Mutations in a minibinder against a EutP/PduV family protein

The target, a EutP/PduV family microcompartment system protein from Propionibacteriaceae: MTRAMLLGPIGCGKTTLAQALRGDERTELKTQAIVAEGDVIDTPGEYVEHGRFNHALLLTSHEADLALLLESAAGEESRVPPGFATMFTCPVLGVVTKVDIAPDDGIRMARERLENAAVAEIVETSAVTGQGIVELGDAMARLAAEGVA

The starting binder: SRFERERRRVRKMAKEMLRVFEELKKKYGDDSEKIIEELRKAIEKYDMVSDFRKGMILAAFEIAVEDEDPKARRKFLRKLEELAQ

Backbone model:
Amino acid sequence: MTRAMLLGPIGCGKTTLAQALRGDERTELKTQAIVAEGDVIDTPGEYVEHGRFNHALLLTSHEADLALLLESAAGEESRVPPGFATMFTCPVLGVVTKVDIAPDDGIRMARERLENAAVAEIVETSAVTGQGIVELGDAMARLAAEGVA
Amino acid sequence: SRFERERRRVRKMAKEMLRVFEELKKKYGDDSEKIIEELRKAIEKYDMVSDFRKGMILAAFEIAVEDEDPKARRKFLRKLEELAQ
């Protein structure tokens, strides 16, 4: 049973993915709760104003079994910084979303952003078609168990 | 690589900030607000590290200093120490 955070740029499909995980019986039994959703924001000069938000995210990662960091394959702009995943106290699983509508190179670019963020592994998904959702559920369970070490 | 360069910069900053943190604890004791205020000032000089990373590192220090749960305080201090390695 897995408590997960959902993180990612605005518009990357966090809510749709959460619904897919809850609505699929094969993943619902593996995913106990989505405990937080957070937008990734890197606005120059504003880190002090985001401090309480950052504080809440880190505290939630203390209580979560893992985090999901989403990147859209659909070509939307992303500002996820290099090494983003290294700040959290739980494992971070990368999720490429919207693969069903990905333009040429969309999946590759999303994977590259997730690799630069230093995520533990990457799963490609479409919440609309269900592609990759069972694989995502399996990866979530595996990483949550491995994070005890 | 770009990730390797960022990691080196963050490592250096984390090491220096942990040293500052130890000095502030000796000077101000349990005055968490003063310790956090001084950490916020000290982190400003690292203009080669993104504002996001500085904000998150500052948030981790805030948790390590003032969170009511001692497990959270220890866990985030260990995270900061890991970043310094």
């Amino acid at each position: 049973m897995t408590r997960a955070m959902l993180l990612g740029p605005i518009g990357c499909g966090k809510t749709t993915l959460a619904q897919a995980l809850r609505g699929d019986e094969r993943t619902e039994l593996k995913t106990q709760a989505i405990v937080a959703e957070g937008d990734v924001i890197d606005t120059p000069g504003e880190y002090v104003e985001h401090g309480r938000f950052n504080h809440a995210l880190l505290l939630t990662s203390h209580e979560a079994d893992l985090a999901l960091l989403l990147e859209s394959a659909a070509g939307e702009e992303s500002r996820v910084p290099p090494g983003f995943a290294t700040m959290f106290t739980c494992p971070v699983l990368g999720v490429v979303t919207k693969v069903d509508i990905a333009p040429d190179d969309g999946i590759r670019m999303a994977r590259e952003r997730l690799e630069n963020a230093a995520v533990a592994e990457i799963v490609e998904t479409s919440a609309v078609t269900g592609q990759g959702i069972v694989e995502l559920g399996d990866a979530m369970a595996r990483l949550a168990a491995e994070g005890v070490a | 690589s770009r990730f390797e360069r960022e990691r080196r910069r963050v490592r250096k900053m984390a090491k220096e900030m942990l040293r500052v943190f130890e000095e502030l604890k000796k000077k101000y004791g349990d005055d968490s607000e003063k310790i956090i205020e001084e950490l916020r000032k000290a982190i400003e000089k690292y203009d080669m590290v993104s504002d996001f990373r500085k904000g998150m590192i500052l948030a981790a220090f805030e948790i390590a200093v003032e969170d009511e749960d001692p497990k959270a305080r220890r866990k985030f201090l260990r995270k900061l120490e890991e970043l310094a390695q």

The site comprised a helical stretch of the target bearing Asn54, His55, Leu58, Leu59 and His62, and the neighboring segment from Pro81 to Thr89. The binder met it mainly with helices 3 and 4, plus the start of helix 1. All structures and outcomes here were computed, so every statement about binding is a prediction. Mutated positions are always the binder's, and each mutant was compared with the parent, the best design up to then.

1. The first mutant had asparagine in place of Arg53, a helix 3 residue that hydrogen-bonded to target Thr86 and the Gly83 backbone and lay against Met87. Predicted affinity was much higher, and this became the parent. Asn53 only grazed target Pro82 and Gly83, so its contacts did not explain the gain. Perhaps the long, charged arginine had been costly to accommodate.

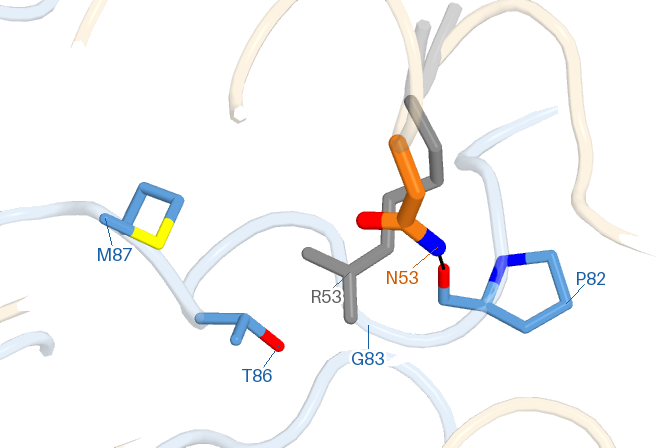
Asparagine in place of Arg53 near target Pro82, Gly83, Thr86 and Met87, with the old side chain gray, the new one orange and target residues blue. The close-ups each come from a single predicted structure, whose polar contacts are dashed; only those that persist from model to model count as bonds in the text.

2. Proline went in place of Ala59 on helix 3, with leucine in place of Phe76 and methionine in place of Leu83 on helix 4. Ala59 had touched target Asn54; Phe76, target Leu58, His62 and Thr89; and Leu83, target Thr86. The set was predicted to destabilize the complex severely, and no reliable binding mode emerged. Proline disrupts helices, making it a plausible but unproven culprit.

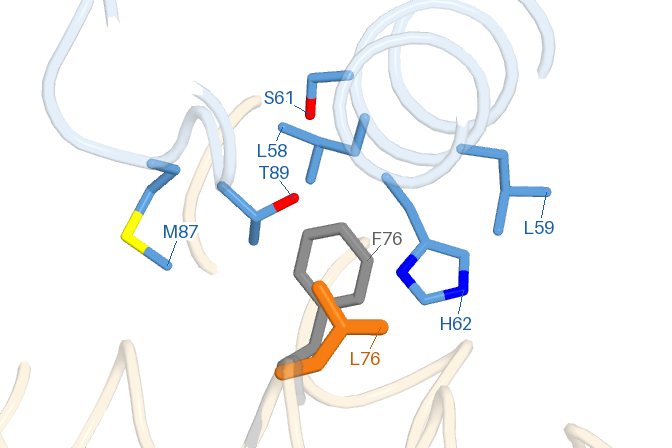
Leucine in place of Phe76, overlaid on the parent's pose near target Leu58, His62 and Thr89.

3. This mutant had glutamate in place of loop residue Asp67, which brushed target Leu59, tryptophan in place of Phe76, and aspartate in place of Leu80, which rested on target Met87. By the model it was far less likely to bind, and its placement was uncertain. A charge against methionine or an oversized ring at 76 could have been responsible.

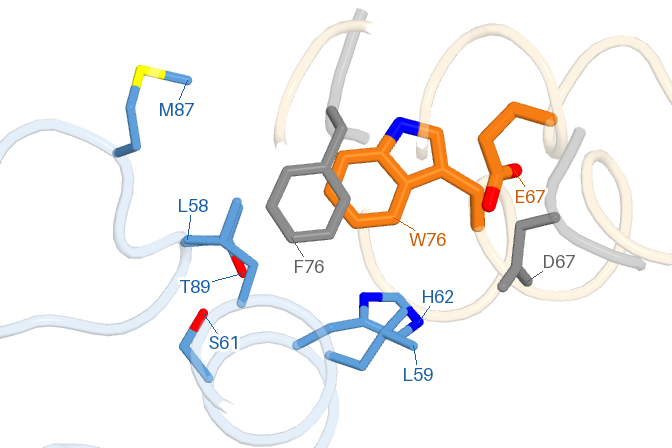
Tryptophan in place of Phe76 and glutamate in place of Asp67, overlaid on the parent's pose near target Leu58, Leu59 and His62.

4. Serine in place of Met56 came with leucine in place of Ala59 and methionine in place of Phe76. On helix 3, Met56 had reached target Asn54, Leu58 and Met87. The combination was computed to be highly unfavorable and gave no dependable pose. Serine probably left a hydrophobic gap, while leucine may have crowded target Asn54.

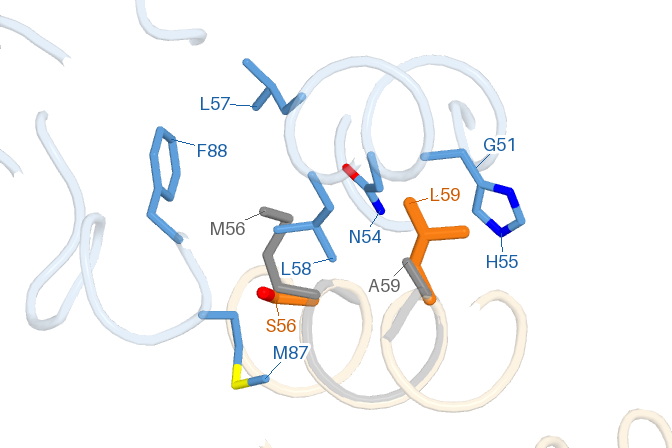
Serine in place of Met56 and leucine in place of Ala59, overlaid on the parent's pose near target Asn54, Leu58 and Met87.

5. Next came lysine in place of Arg5, glutamate in place of Asp51 and valine in place of Leu83. Arg5, on helix 1, had no lasting contact, whereas Asp51 on helix 3 touched target Val48 and Leu83 touched target Thr86. The mutations were expected to enhance affinity, and all were carried forward. Lys5 stayed free, Glu51 retained target Val48, and Val83 met both target Thr86 and Met87. That added nonpolar contact may have helped, though it was not tested alone.

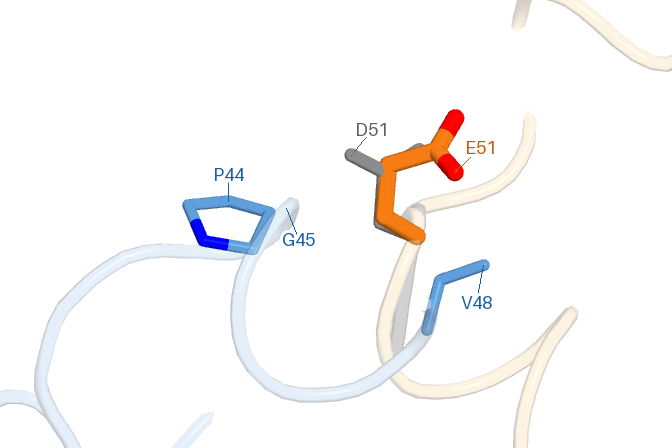
Glutamate in place of Asp51 near target Pro44, Gly45 and Val48.

6. Glutamate was put in place of Ala59, arginine in place of Glu62 and leucine in place of Lys79. Glu62, on helix 3, had hydrogen-bonded to target His55. Lys79, on helix 4, had lain along target Met87 and Thr89 and bonded to the Phe88 backbone. Predicted affinity was far lower, with no convincing docked structure. Leucine cannot replace lysine's hydrogen bond, and arginine reversed the charge facing the histidine; either might have mattered.

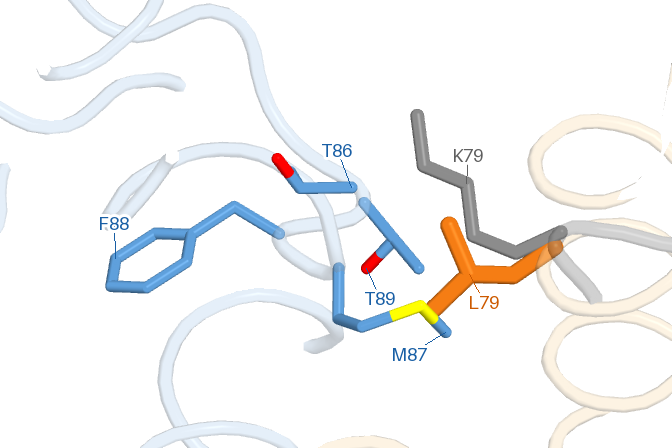
Leucine in place of Lys79, overlaid on the parent's pose near target Met87, Phe88 and Thr89.

7. The mutations were methionine in place of Phe3, tyrosine in place of Asn53 and leucine in place of Gly55. Phe3, on helix 1, had touched target Gly83, Asn116 and Ala118. Asn53 now bonded to the target's Pro82 backbone, and Gly55 skimmed target Val48 and Asn54. The mutant was predicted to destabilize the complex greatly and could not be placed with confidence. Two bulkier side chains may have held helix 3 off the surface.

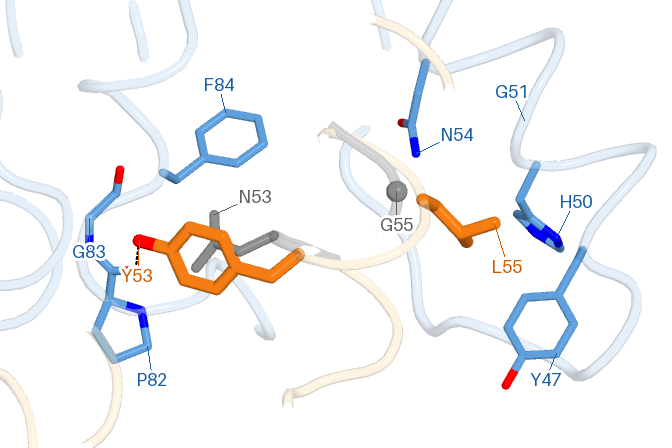
Tyrosine in place of Asn53 and leucine in place of Gly55 near target Tyr47, Asn54 and Pro82.

8. Phenylalanine in place of Asn53 was combined with lysine in place of Asp67 and leucine in place of Lys75, a helix 4 residue lying against target His62 and Thr89. This was expected to reduce affinity sharply. Leu75 kept those neighbors and Lys67 had no steady partner. Phe53 touched target Pro82, Gly83 and Met87 but could not make asparagine's hydrogen bond. Binder Ala72 and Phe76 also lost target His62, suggesting a shifted helix 4.

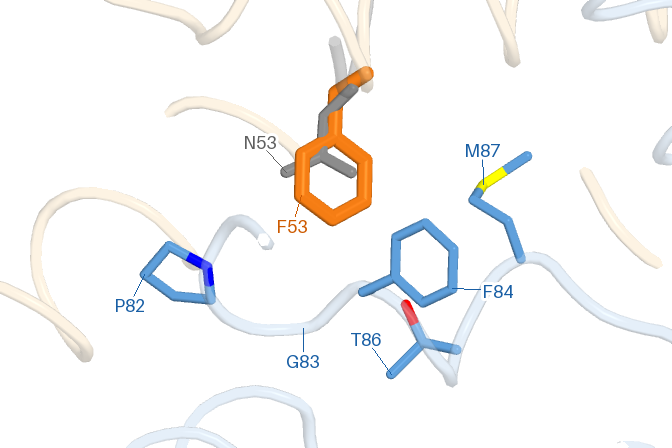
Phenylalanine in place of Asn53 near target Pro82, Gly83 and Met87.

9. Glutamate was tried in place of Arg7, a helix 1 residue without a regular target partner. Predicted affinity was essentially unchanged, and the parent stayed. Glu7 also stood clear of the target, presumably why the charge reversal mattered little.

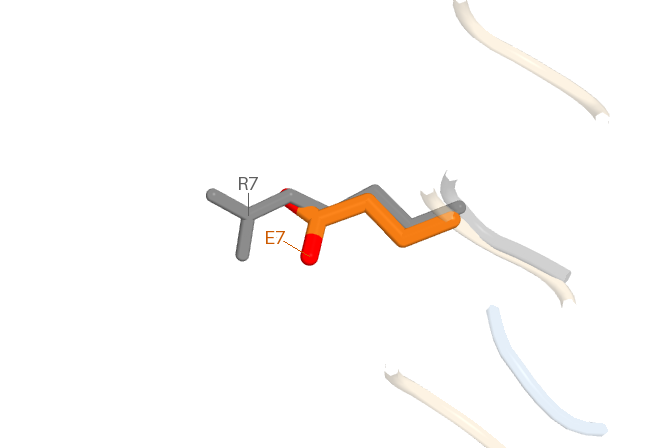
Glutamate in place of Arg7, with no target residue close enough to draw.

10. This mutant carried glutamate in place of Asn53, alanine in place of Phe76, and valine in place of Ala72, which touched target His62 from helix 4. It was computed to be strongly unfavorable. Val72 kept its contact, but Ala76 scarcely reached target His62, and Glu53 lay against target Gly83 without the bond to Pro82. The bond from binder Glu62 to target His55 also vanished. Losses at several points probably added up.

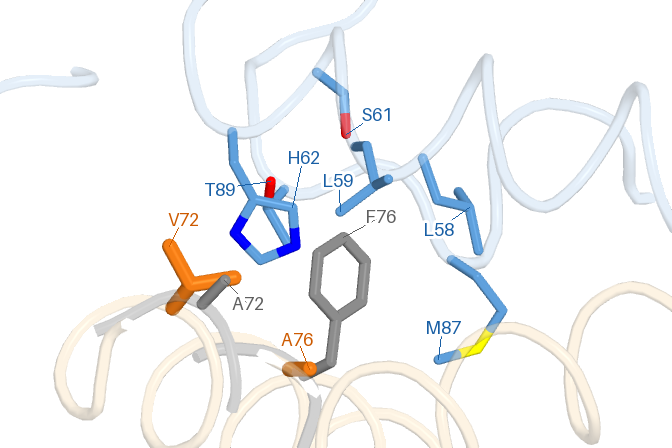
Alanine in place of Phe76 and valine in place of Ala72 near target Leu58, His62 and Thr89.

11. Proline went in place of Glu68, a loop residue with no persistent target contact. The model found binding about as likely as before, and the mutation was not kept. Pro68 likewise stayed off the target, and loops generally accept proline more readily than helices do.

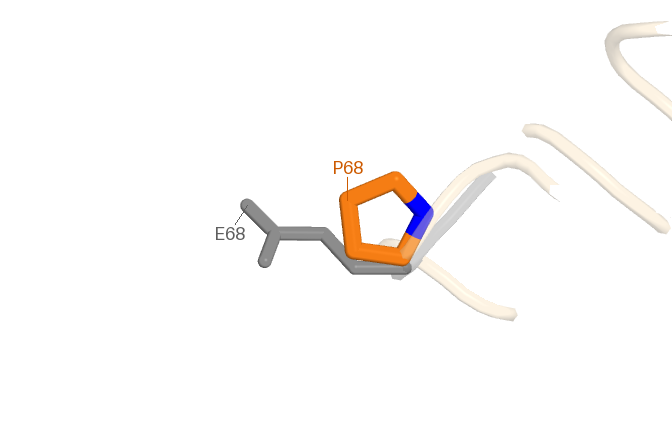
Proline in place of Glu68, with no target residue in range.

12. Methionine was put in place of Ile57, which leaned on target Met87 from helix 3. The change was computed to be neutral and was left behind. Met57 made only glancing contact with target Met87, suggesting that close packing here was dispensable.

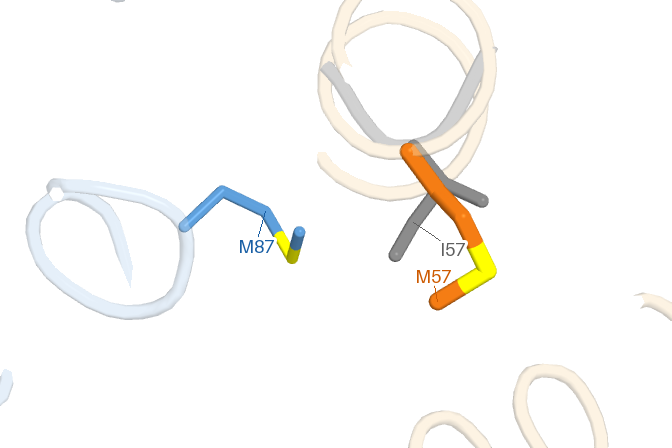
Methionine in place of Ile57 beside target Met87.

13. Methionine in place of Phe76 was now tested alone, removing the ring that spanned target Leu58, His62 and Thr89. Predicted affinity was lower. Met76 reached only target Leu58, and binder Ala72 lost target His62. A flexible chain apparently covered this patch less well than the flat phenyl ring.

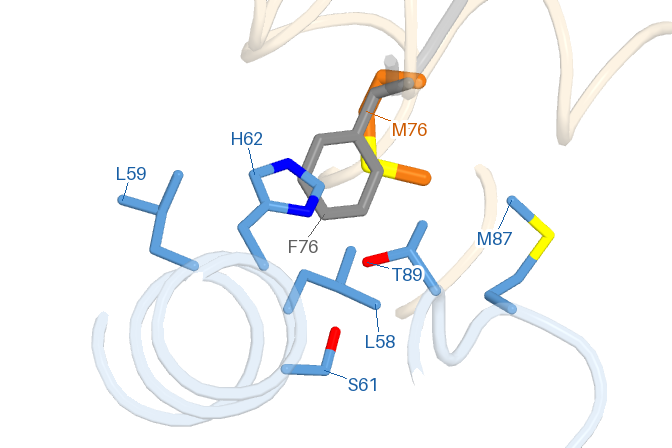
Methionine in place of Phe76 near target Leu58, His62 and Thr89.

14. Helix 1 received glycine in place of Phe3, glutamate in place of Arg7 and isoleucine in place of Val10. Only Phe3 had made steady contacts, with target Gly83, Asn116 and Ala118. The trio was predicted to stabilize the complex and became the parent. The Gly3 backbone hydrogen-bonded to target Asn116, Glu7 brushed target Thr86 and Ala118, and Ile10 met target Thr86. Binder Glu6 also gained target Pro82. Removing the ring may have let the helix settle closer, although no mutation could be credited individually.

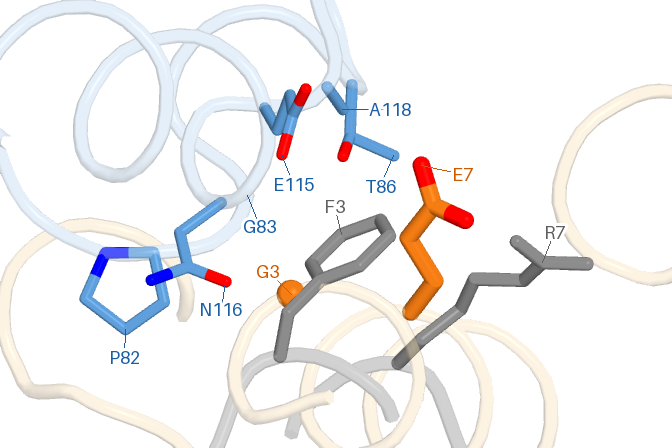
Glycine in place of Phe3 and glutamate in place of Arg7 near target Thr86, Asn116 and Ala118.

15. Aspartate was tried in place of Glu44, a helix 2 residue just within reach of target Tyr47. Expected affinity hardly moved, so the parent stood. Asp44 hydrogen-bonded to the tyrosine, but binder Phe52 lost target Leu57, and a bond at the rim may gain little in competition with water.

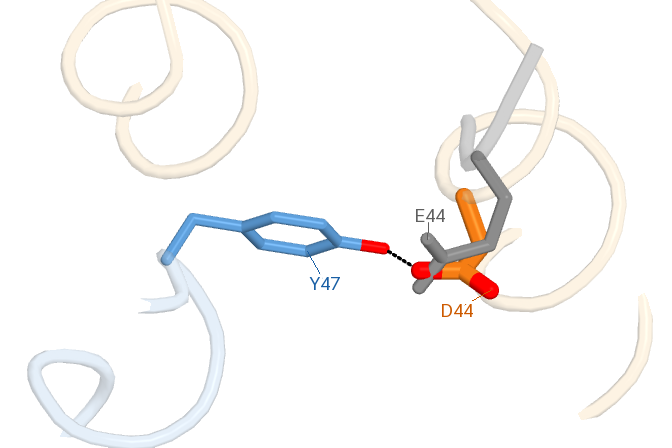
Aspartate in place of Glu44 beside target Tyr47.

16. Lysine in place of Arg40 accompanied methionine in place of Ile57 and isoleucine in place of Leu80. Arg40, on helix 2, had no steady contact, while the other two rested on target Met87. Predicted affinity was about level, and none was retained. Lys40 remained free, Met57 held target Met87 and Ile80 touched it lightly. The swaps probably preserved enough of the original chemistry.

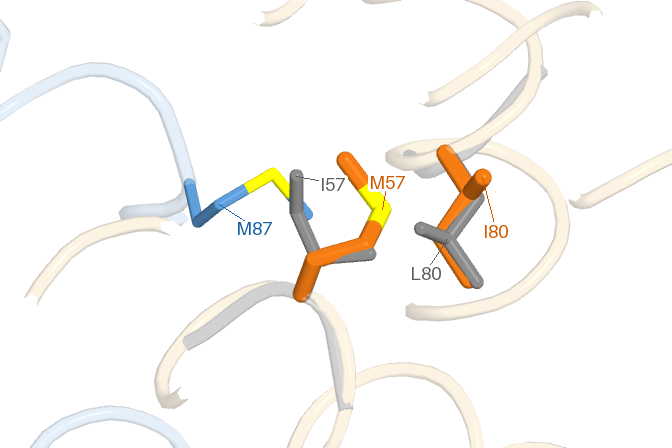
Methionine in place of Ile57 and isoleucine in place of Leu80 beside target Met87.

17. Asparagine went in place of Glu62, the hydrogen-bonding partner of target His55. This single mutation was expected to reduce affinity drastically, and no trustworthy pose was found. Being shorter and uncharged, asparagine probably could not sustain the interaction.

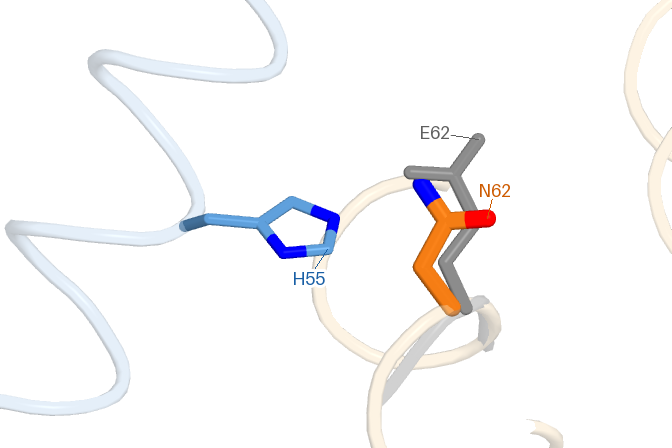
Asparagine in place of Glu62, overlaid on the parent's pose beside target His55.

18. Valine was put in place of both Gly3 and Ile63, and threonine in place of Val83. Gly3 had bonded to target Asn116, Ile63 on helix 3 had covered target His55, Leu58 and Leu59, and Val83 had touched target Thr86 and Met87. The model made binding much less likely. Val3 touched target Asn116 and Ala118 without the hydrogen bond, Val63 lost target Leu58, and Thr83 lost target Thr86. Any of these losses could have contributed.

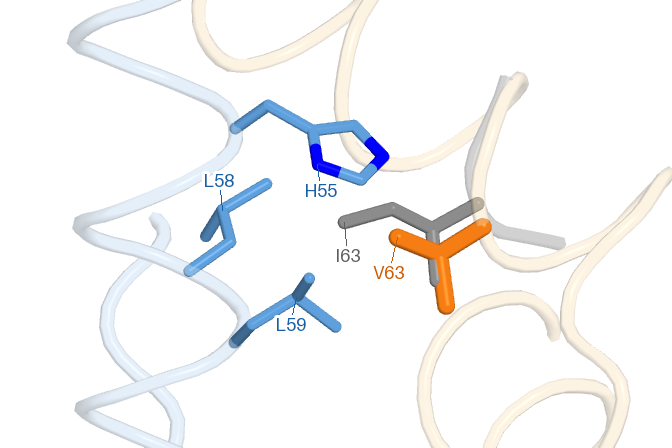
Valine in place of Ile63 near target His55, Leu58 and Leu59.

The best design was mutant 14, which also carried the mutations of mutants 1 and 5. Its modeled interface was confident, and its predicted affinity was far higher than that of the starting binder.

Its sequence: SRGEKEERRIRKMAKEMLRVFEELKKKYGDDSEKIIEELRKAIEKYDMVSEFNKGMILAAFEIAVEDEDPKARRKFLRKLEEVAQ

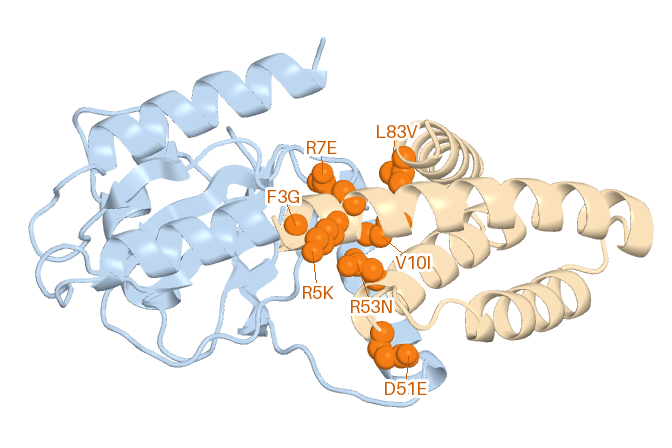
The final complex, with the target pale blue, the binder pale orange and side chains that differ from the start as orange spheres.

The predictions favored a hydrophobic center, with binder Met56, Ile63 and Phe76 around target Leu58, Phe52 against target Leu57, Pro81 and Phe84, and nonpolar residues at 57, 80 and 83 against target Met87. Polar links flanked it: binder Glu62 to target His55, Asn53 to the target's Pro82 backbone, and Lys79 to the target's Thr86 and Phe88 backbone. Single mutations gave the firmest support, favoring asparagine over arginine at 53, glutamate over asparagine at 62 and phenylalanine over methionine at 76.

Combined mutations suggested, less securely, keeping binder positions 55 and 59 small, and pairing glycine at 3 with isoleucine at 10. The predictions leaned against aromatic bulk at 53, proline within helix 3, and shrinking the central hydrophobic side chains or making them polar. The changes tried alone at 7, 44, 57 and 68 made little predicted difference.